The binder covers the edge of a β-sheet, the adjoining loops and part of one helix on a bacterial heavy-metal-associated domain-containing protein. It is a 120-residue nanobody (VHH), numbered sequentially along the chain rather than by an antibody scheme. All structures and changes in binding described here are computed, and none has been checked by experiment.

Target sequence: MMIQEKFLVGGMTCSACSAHVQKAVEEQAGVQSVSVNLLTNSMKVEFDQNAVSEKEIIAAVEQEGYSSFRQS

Starting nanobody: EVQLVESGGGLVQPGGSLRLSCTTSTSVSSLVIVGWYRQAPGKQRELVASIFSNGITKYADSMKGRFTISRDNARNTVFLEMNNLTTEDTAVYYCNAIVRIERYLADQYWGQGTQVTVSS

Modelled complex:
Amino acid sequence: MMIQEKFLVGGMTCSACSAHVQKAVEEQAGVQSVSVNLLTNSMKVEFDQNAVSEKEIIAAVEQEGYSSFRQS
Amino acid sequence: EVQLVESGGGLVQPGGSLRLSCTTSTSVSSLVIVGWYRQAPGKQRELVASIFSNGITKYADSMKGRFTISRDNARNTVFLEMNNLTTEDTAVYYCNAIVRIERYLADQYWGQGTQVTVSS
């Protein structure tokens, strides 16, 4: 089932940072789209929850050296 | 609920300095990242600097060497020291925090802002 969730991403200070995050999340199997917003410290991710979990998306961001959480 | 209160803004001459403060209303143990943003008249809000819970700091390229972010955990306060100010630094400065609620869940809070005006 395709869902869209918003995540907070901490530590992005420039466009190169946001590009690294976008690429890392897009490479996760089951992710259909990623929109990273540097101004609001967030990203919107459309993904198949049967193929990838919130935890896996967060882990991909953390491997790039940033913090991430599902936004409440 | 986390509240952020900015202070330290004001009027300063070009070449001058200001120190902004952002005080949180609660214990800082759950703060993941605190950042300073600014918005000049007619412009989009832009990131100035961030400080992480582990003490790492990051700065926007345009702030190179003029601004310093720091944190006093005992006072639940984050500072932005701004040096060698120009009229282009005139803006409302906002404090922002990402606060962890659970291991994988967080929320984001903004202060009301403090005005910085650089004018001769």

In the starting model, the binder's CDR3 runs along the target's C-terminal segment, forming backbone hydrogen bonds with R70 and S72. CDR1 and CDR2 meet target F69, G10 and G11, while framework residues reach target T13, L39 and N41. Each candidate is built on, and compared with, the best design so far, called the incumbent.

The first candidate, I98F in CDR3, is favored by the calculation. Isoleucine contacts target L8 and F69, whereas phenylalanine also covers V9, G10 and N41. Because G10 has no side chain, a flat ring can plausibly lie close against the strand there. Binder R45 also gains a hydrogen bond to the backbone of target L39. This candidate becomes the incumbent.

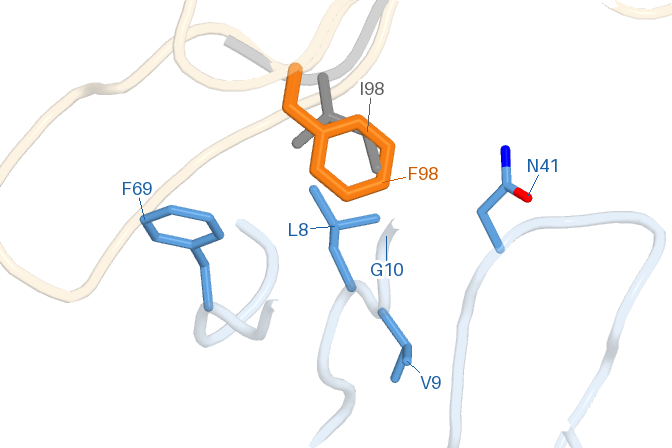
I98F beside target L8, V9, G10, N41 and F69, with the old side chain gray, the new one orange and target residues blue. Each close-up shows one of several predicted models, with close polar atoms joined by dashes; the description keeps to bonds found in a majority of the models.

Q108E, also in CDR3, comes out far behind in the prediction. Glutamine rests against target L8 and hydrogen-bonds to N41 and the T40 backbone, but the glutamate variant cannot be placed reliably on the target. Glutamate has nearly the same shape, so the likely cause is the loss of the amide's hydrogen-bond donor and the arrival of a charge at a neutral site.

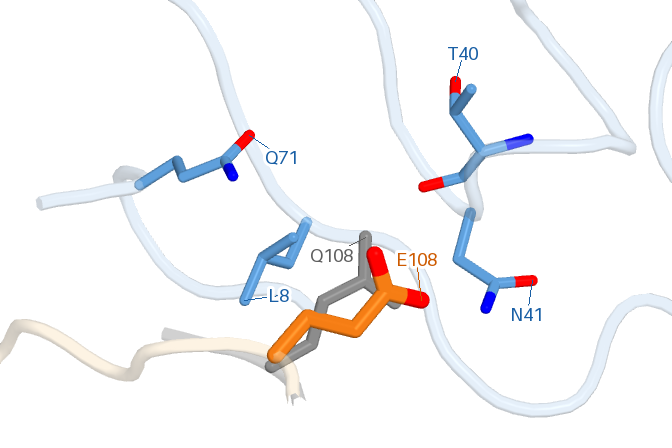
Q108E laid onto the earlier design's pose, with target L8, T40, N41 and Q71.

The CDR3 pair R103E and L105E outperforms the incumbent in silico. Position 103 only grazes target F69 with either residue. E105 keeps leucine's contacts with target R70 and S72, adding a salt bridge to the former and a hydrogen bond to the latter. An acid suits these basic and polar neighbors, although neither substitution is tested alone. Both are carried forward.

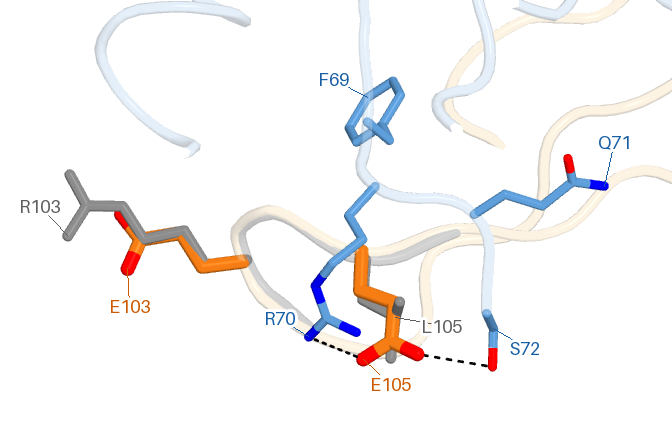
L105E and R103E with target F69, R70, Q71 and S72.

K58L in CDR2, combined with the reversion F98I, scores below the new incumbent. L58 trades lysine's hydrogen bond to the target G65 backbone for contact with G11 and T13. I98 retains only L8 from the patch under the ring, and binder L47 loses target G11. Either substitution could contribute to the decline.

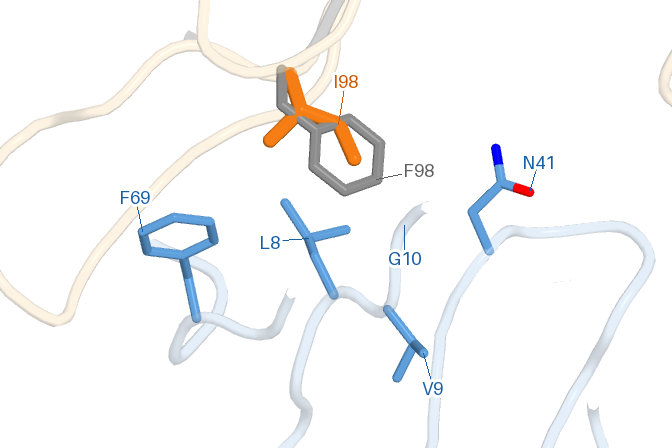
F98I with target L8, V9, G10, N41 and F69.

F98Y with E105Q is strongly disfavored by the calculation. No dependable complex emerges, so new contacts cannot be assigned. Tyrosine adds a hydroxyl to a ring already close to the target strand, and glutamine lacks the charge that pairs with target R70, but the two effects cannot be separated.

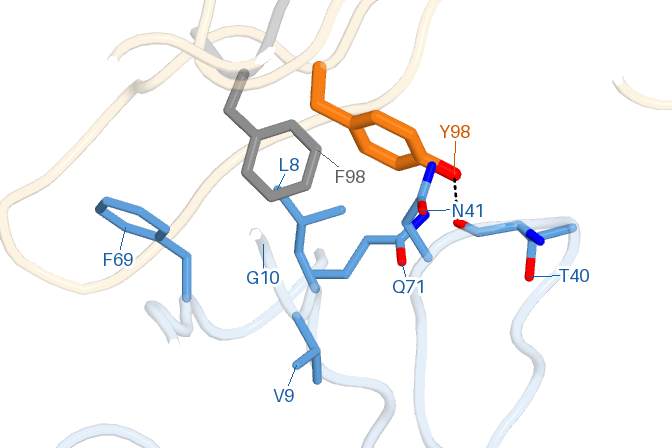
F98Y with target L8, V9, G10, T40, N41, F69 and Q71.

F98D with E105D likewise scores far below the incumbent, and its placement is uncertain. Aspartate at 98 substitutes a small charged group for the ring on a largely nonpolar patch. At 105 it preserves the charge but shortens the reach toward target R70.

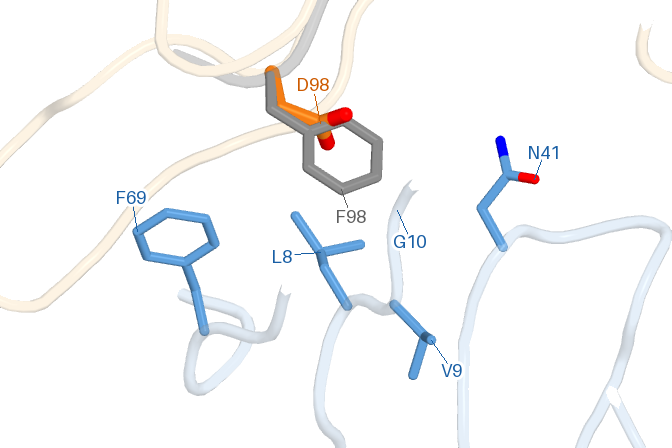
F98D laid onto the earlier design's pose, with target L8, V9, G10, N41 and F69.

Y104T with Q108I underperforms in silico. T104 preserves tyrosine's contacts with the target helix at K55 and I58, as well as the backbone hydrogen bond to R70. I108 lies against target L8 and N41 but cannot form glutamine's hydrogen bonds. Their loss is the most visible cost, though the smaller residue at 104 may also matter.

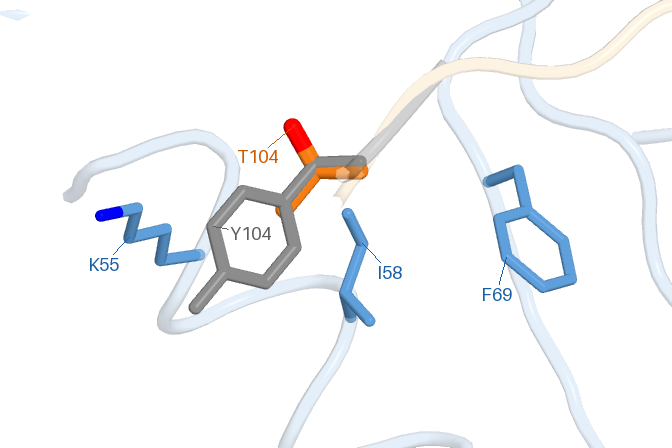
Y104T with target K55, I58 and F69.

The pairing of K58M and D107I comes out far behind. Methionine touches target G11 and gives up the hydrogen bond to G65. In CDR3, I107 settles against target S72, where aspartate only brushed L8, Q71 and S72, and binder Q108 adds contact with N41. These modest shifts do not explain the size of the predicted loss.

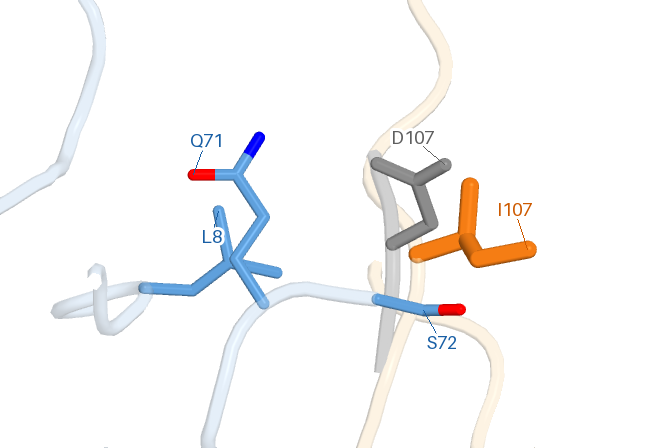
D107I with target L8, Q71 and S72.

The calculation strongly disfavors F98E with Y104E and yields no trustworthy binding mode. Both substitutions replace an aromatic ring with a carboxylate, one beside target L8 and V9 and the other beside K55 and I58. Any attraction to K55 is apparently too little to compensate.

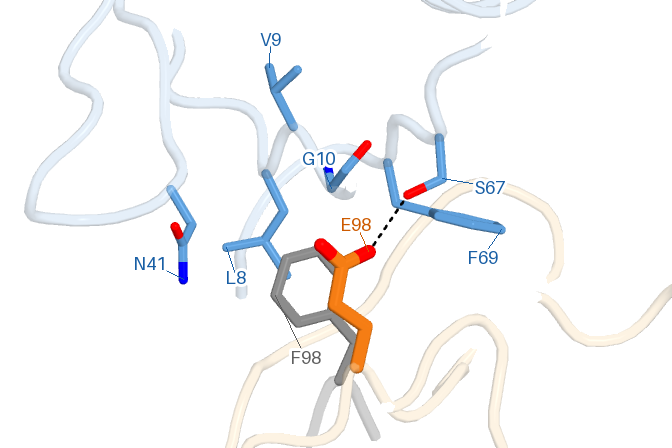
F98E with target L8, V9, G10, N41, S67 and F69.

S50D in CDR2, together with E103F, scores about level with the incumbent, which is retained. D50 forms a hydrogen bond to the target G11 backbone where serine had no stable contact, and F103 remains at the fringe of target F69. The cost of shielding an acid from water may offset the new bond.

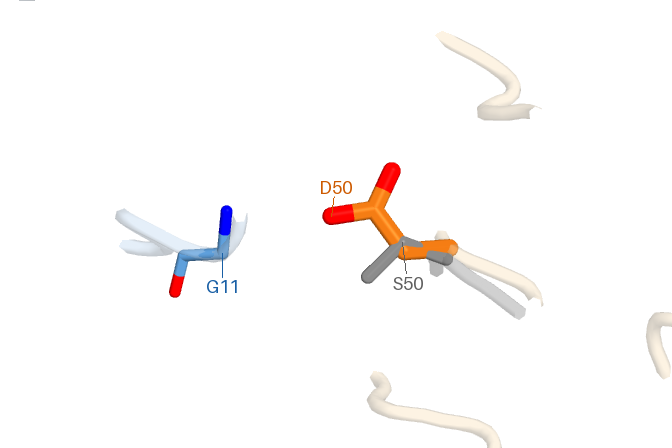
S50D with target G11.

E105L with Q108E falls far behind in the prediction and has no well-defined pose. Leucine cannot form the salt bridge to target R70, but earlier designs docked with it. Q108E, which disrupted docking on its own, is the more probable cause.

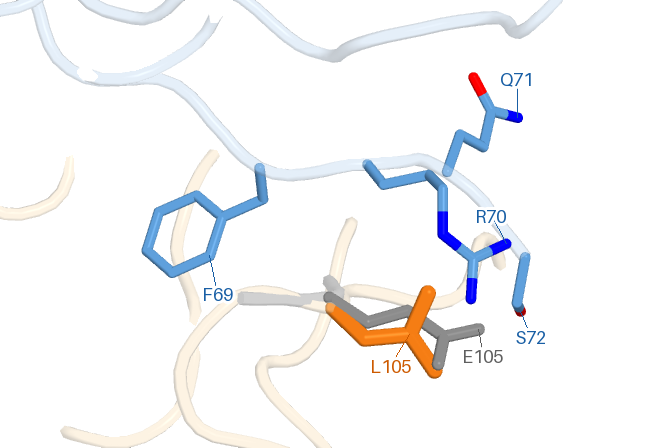
E105L with target F69, R70, Q71 and S72.

F98Y with Q108N also underperforms by a wide margin, leaving the interface unresolved. Asparagine keeps the amide but may be too short to reach target T40 and N41. Both candidates containing Y98 fare badly, yet each carries a second substitution, so the hydroxyl's role remains unproven.

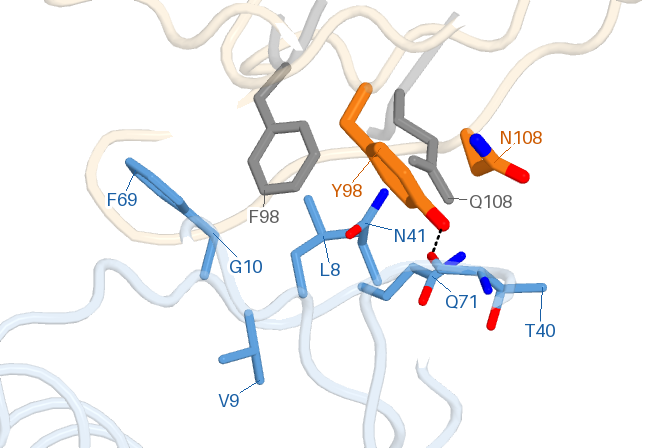
F98Y and Q108N with target L8, V9, G10, T40, N41, F69 and Q71.

F98A alone scores far below the incumbent. Of the patch covered by phenylalanine, alanine makes only faint contact with target L8, and the binder shifts. Binder I33 and S50 now reach target N41, and F52 reaches G10. In exchange, binder Y37 loses its hydrogen bond to N41, Q44 loses L39, and L47 loses G11. The ring therefore appears to help seat the framework as well as supplying its own contacts.

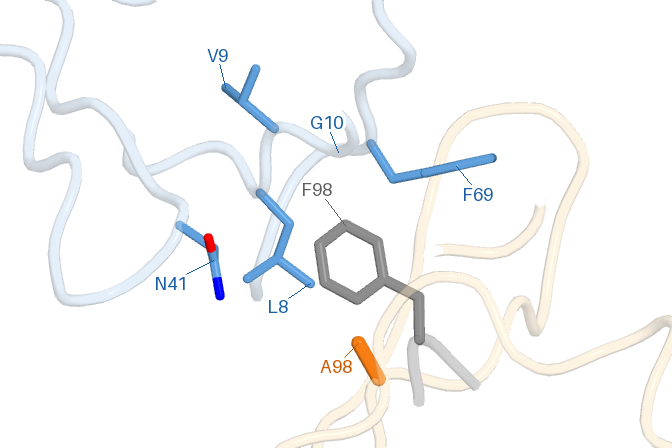
F98A with target L8, V9, G10, N41 and F69.

Y59N in CDR2 leaves the prediction essentially unchanged and is not adopted. Both side chains only skim target T13, consistent with a peripheral position.

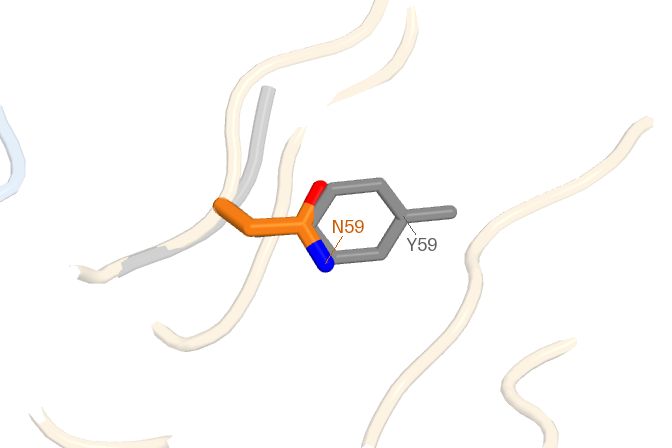
Y59N, with no target residue near enough to be drawn.

F98I with D107V is disfavored by the calculation. Isoleucine again reduces the ring's footprint to target L8, although binder R100 gains contact with F69. Valine, like aspartate, stays at the margin of target L8 and S72. The decline agrees with the earlier comparison of isoleucine and phenylalanine alone.

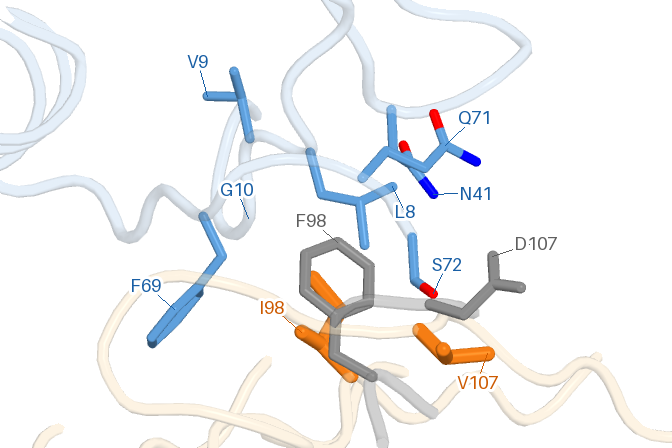
F98I and D107V with target L8, V9, G10, N41, F69, Q71 and S72.

E105D with Q108E comes out far behind, with no credible docked arrangement. The shorter acid may reach target R70 less easily, but the loss of glutamine's donor at T40 and N41 could account for the result by itself.

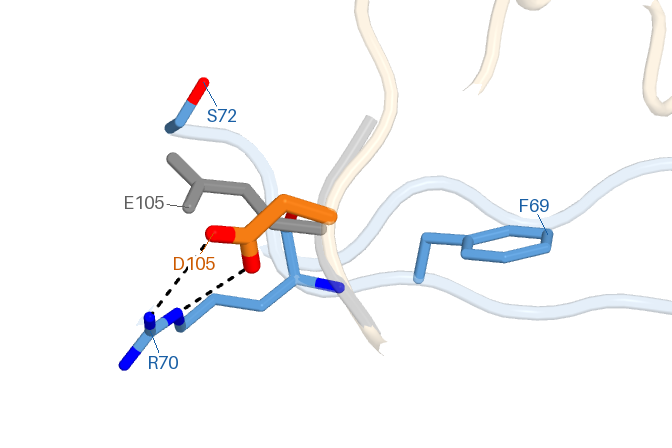
E105D with target F69, R70 and S72.

I33V in CDR1, combined with D107T, outperforms the incumbent by a wide margin in silico. Neither position makes firm contact before or after: V33 adds a light touch on target F69 to those on G10 and S67, and T107 brushes L8 and S72 but no longer Q71. Elsewhere, binder L47 gains target M12, F52 gains G10 and G11, and F98 loses F69. A smaller residue at 33 may let the binder settle closer to the glycines, and removing the charge at 107 may also help, but credit cannot be divided. Both substitutions enter the incumbent.

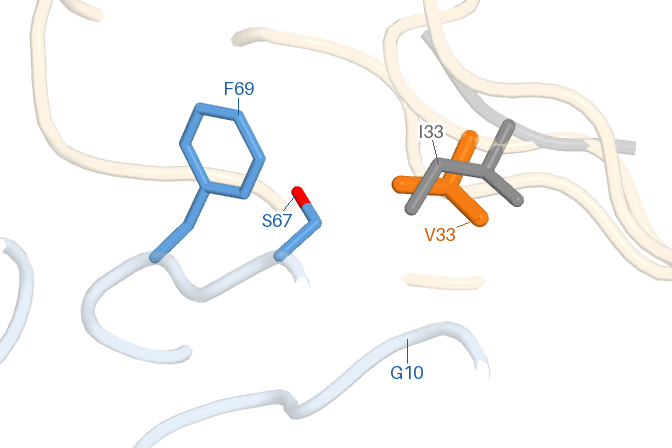
I33V with target G10, S67 and F69.

Y104E with A106P scores far below this incumbent, and the binder adopts a different pose. E104 has no persistent target contact, losing K55, I58 and the backbone bond to R70. P106 moves to target L8, whereas alanine lay against F69 and formed backbone hydrogen bonds with R70 and S72. Proline lacks a backbone NH and plausibly breaks this strand pairing, though both substitutions may contribute.

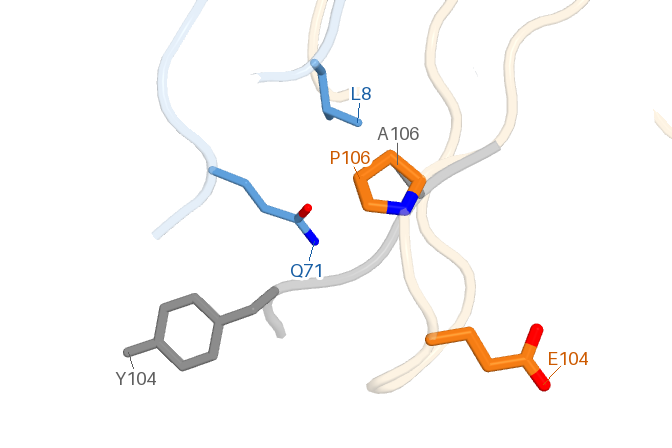
A106P and Y104E with target L8 and Q71, showing the old binder laid onto the new pose.

N96Y in CDR3 underperforms in silico. Asparagine lies at the edge of target N41, and tyrosine makes only slight contact with N41 and G11, while binder K58 gains contact with G11. The contacts offer no clear explanation, though the larger ring may crowd its neighbors.

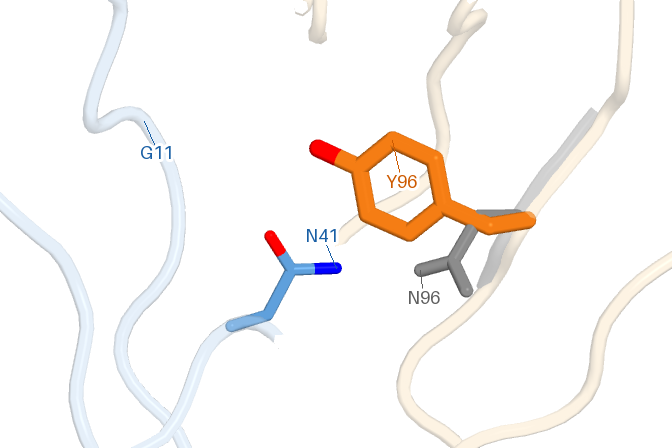
N96Y with target G11 and N41.

The best design overall carries I33V, I98F, R103E, L105E and D107T. It comes out far ahead of the starting nanobody in the prediction, and its interface is modelled with confidence.

Final nanobody: EVQLVESGGGLVQPGGSLRLSCTTSTSVSSLVVVGWYRQAPGKQRELVASIFSNGITKYADSMKGRFTISRDNARNTVFLEMNNLTTEDTAVYYCNAFVRIEEYEATQYWGQGTQVTVSS

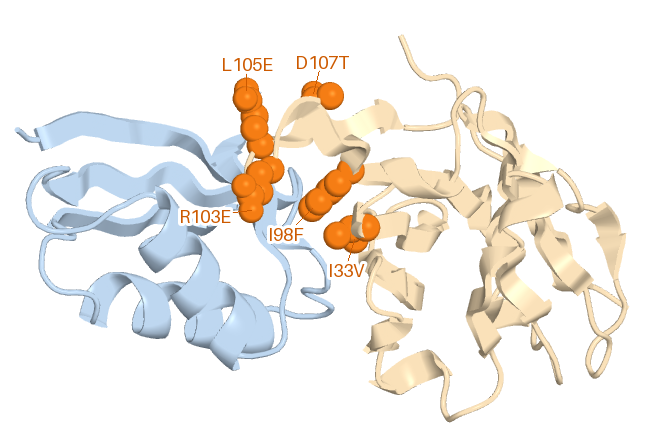
The final complex, with the target pale blue, the binder pale orange and the side chains that differ from the start as orange spheres.

The predictions favor a binder that lays a nonpolar aromatic ring, F98, over target L8, V9, G10 and N41, and offers a neutral amide, Q108, to N41 and the T40 backbone. These positions have the clearest support from single substitutions. The favored designs also pair the backbone of binder Y104 and A106 with the target's C-terminal strand, set Y104 against K55 and I58, and direct the acid E105 toward R70 and S72. Around this core, binder L47 and F52 cover the target's G10 to T13 stretch, V32 meets F69, Q44 meets L39, Y37 hydrogen-bonds to N41, and K58 bonds to the G65 backbone. Valine at 33 and threonine at 107 are favored as a pair, while 59 and 103 appear tolerant.

The calculations argue against a smaller side chain at 98, an acid at 108 and tyrosine at 96. With less certainty, because they appear only in combinations, they also discourage polar or charged residues at 98, hydrophobic replacements for K58, glutamate at 104 and proline at 106.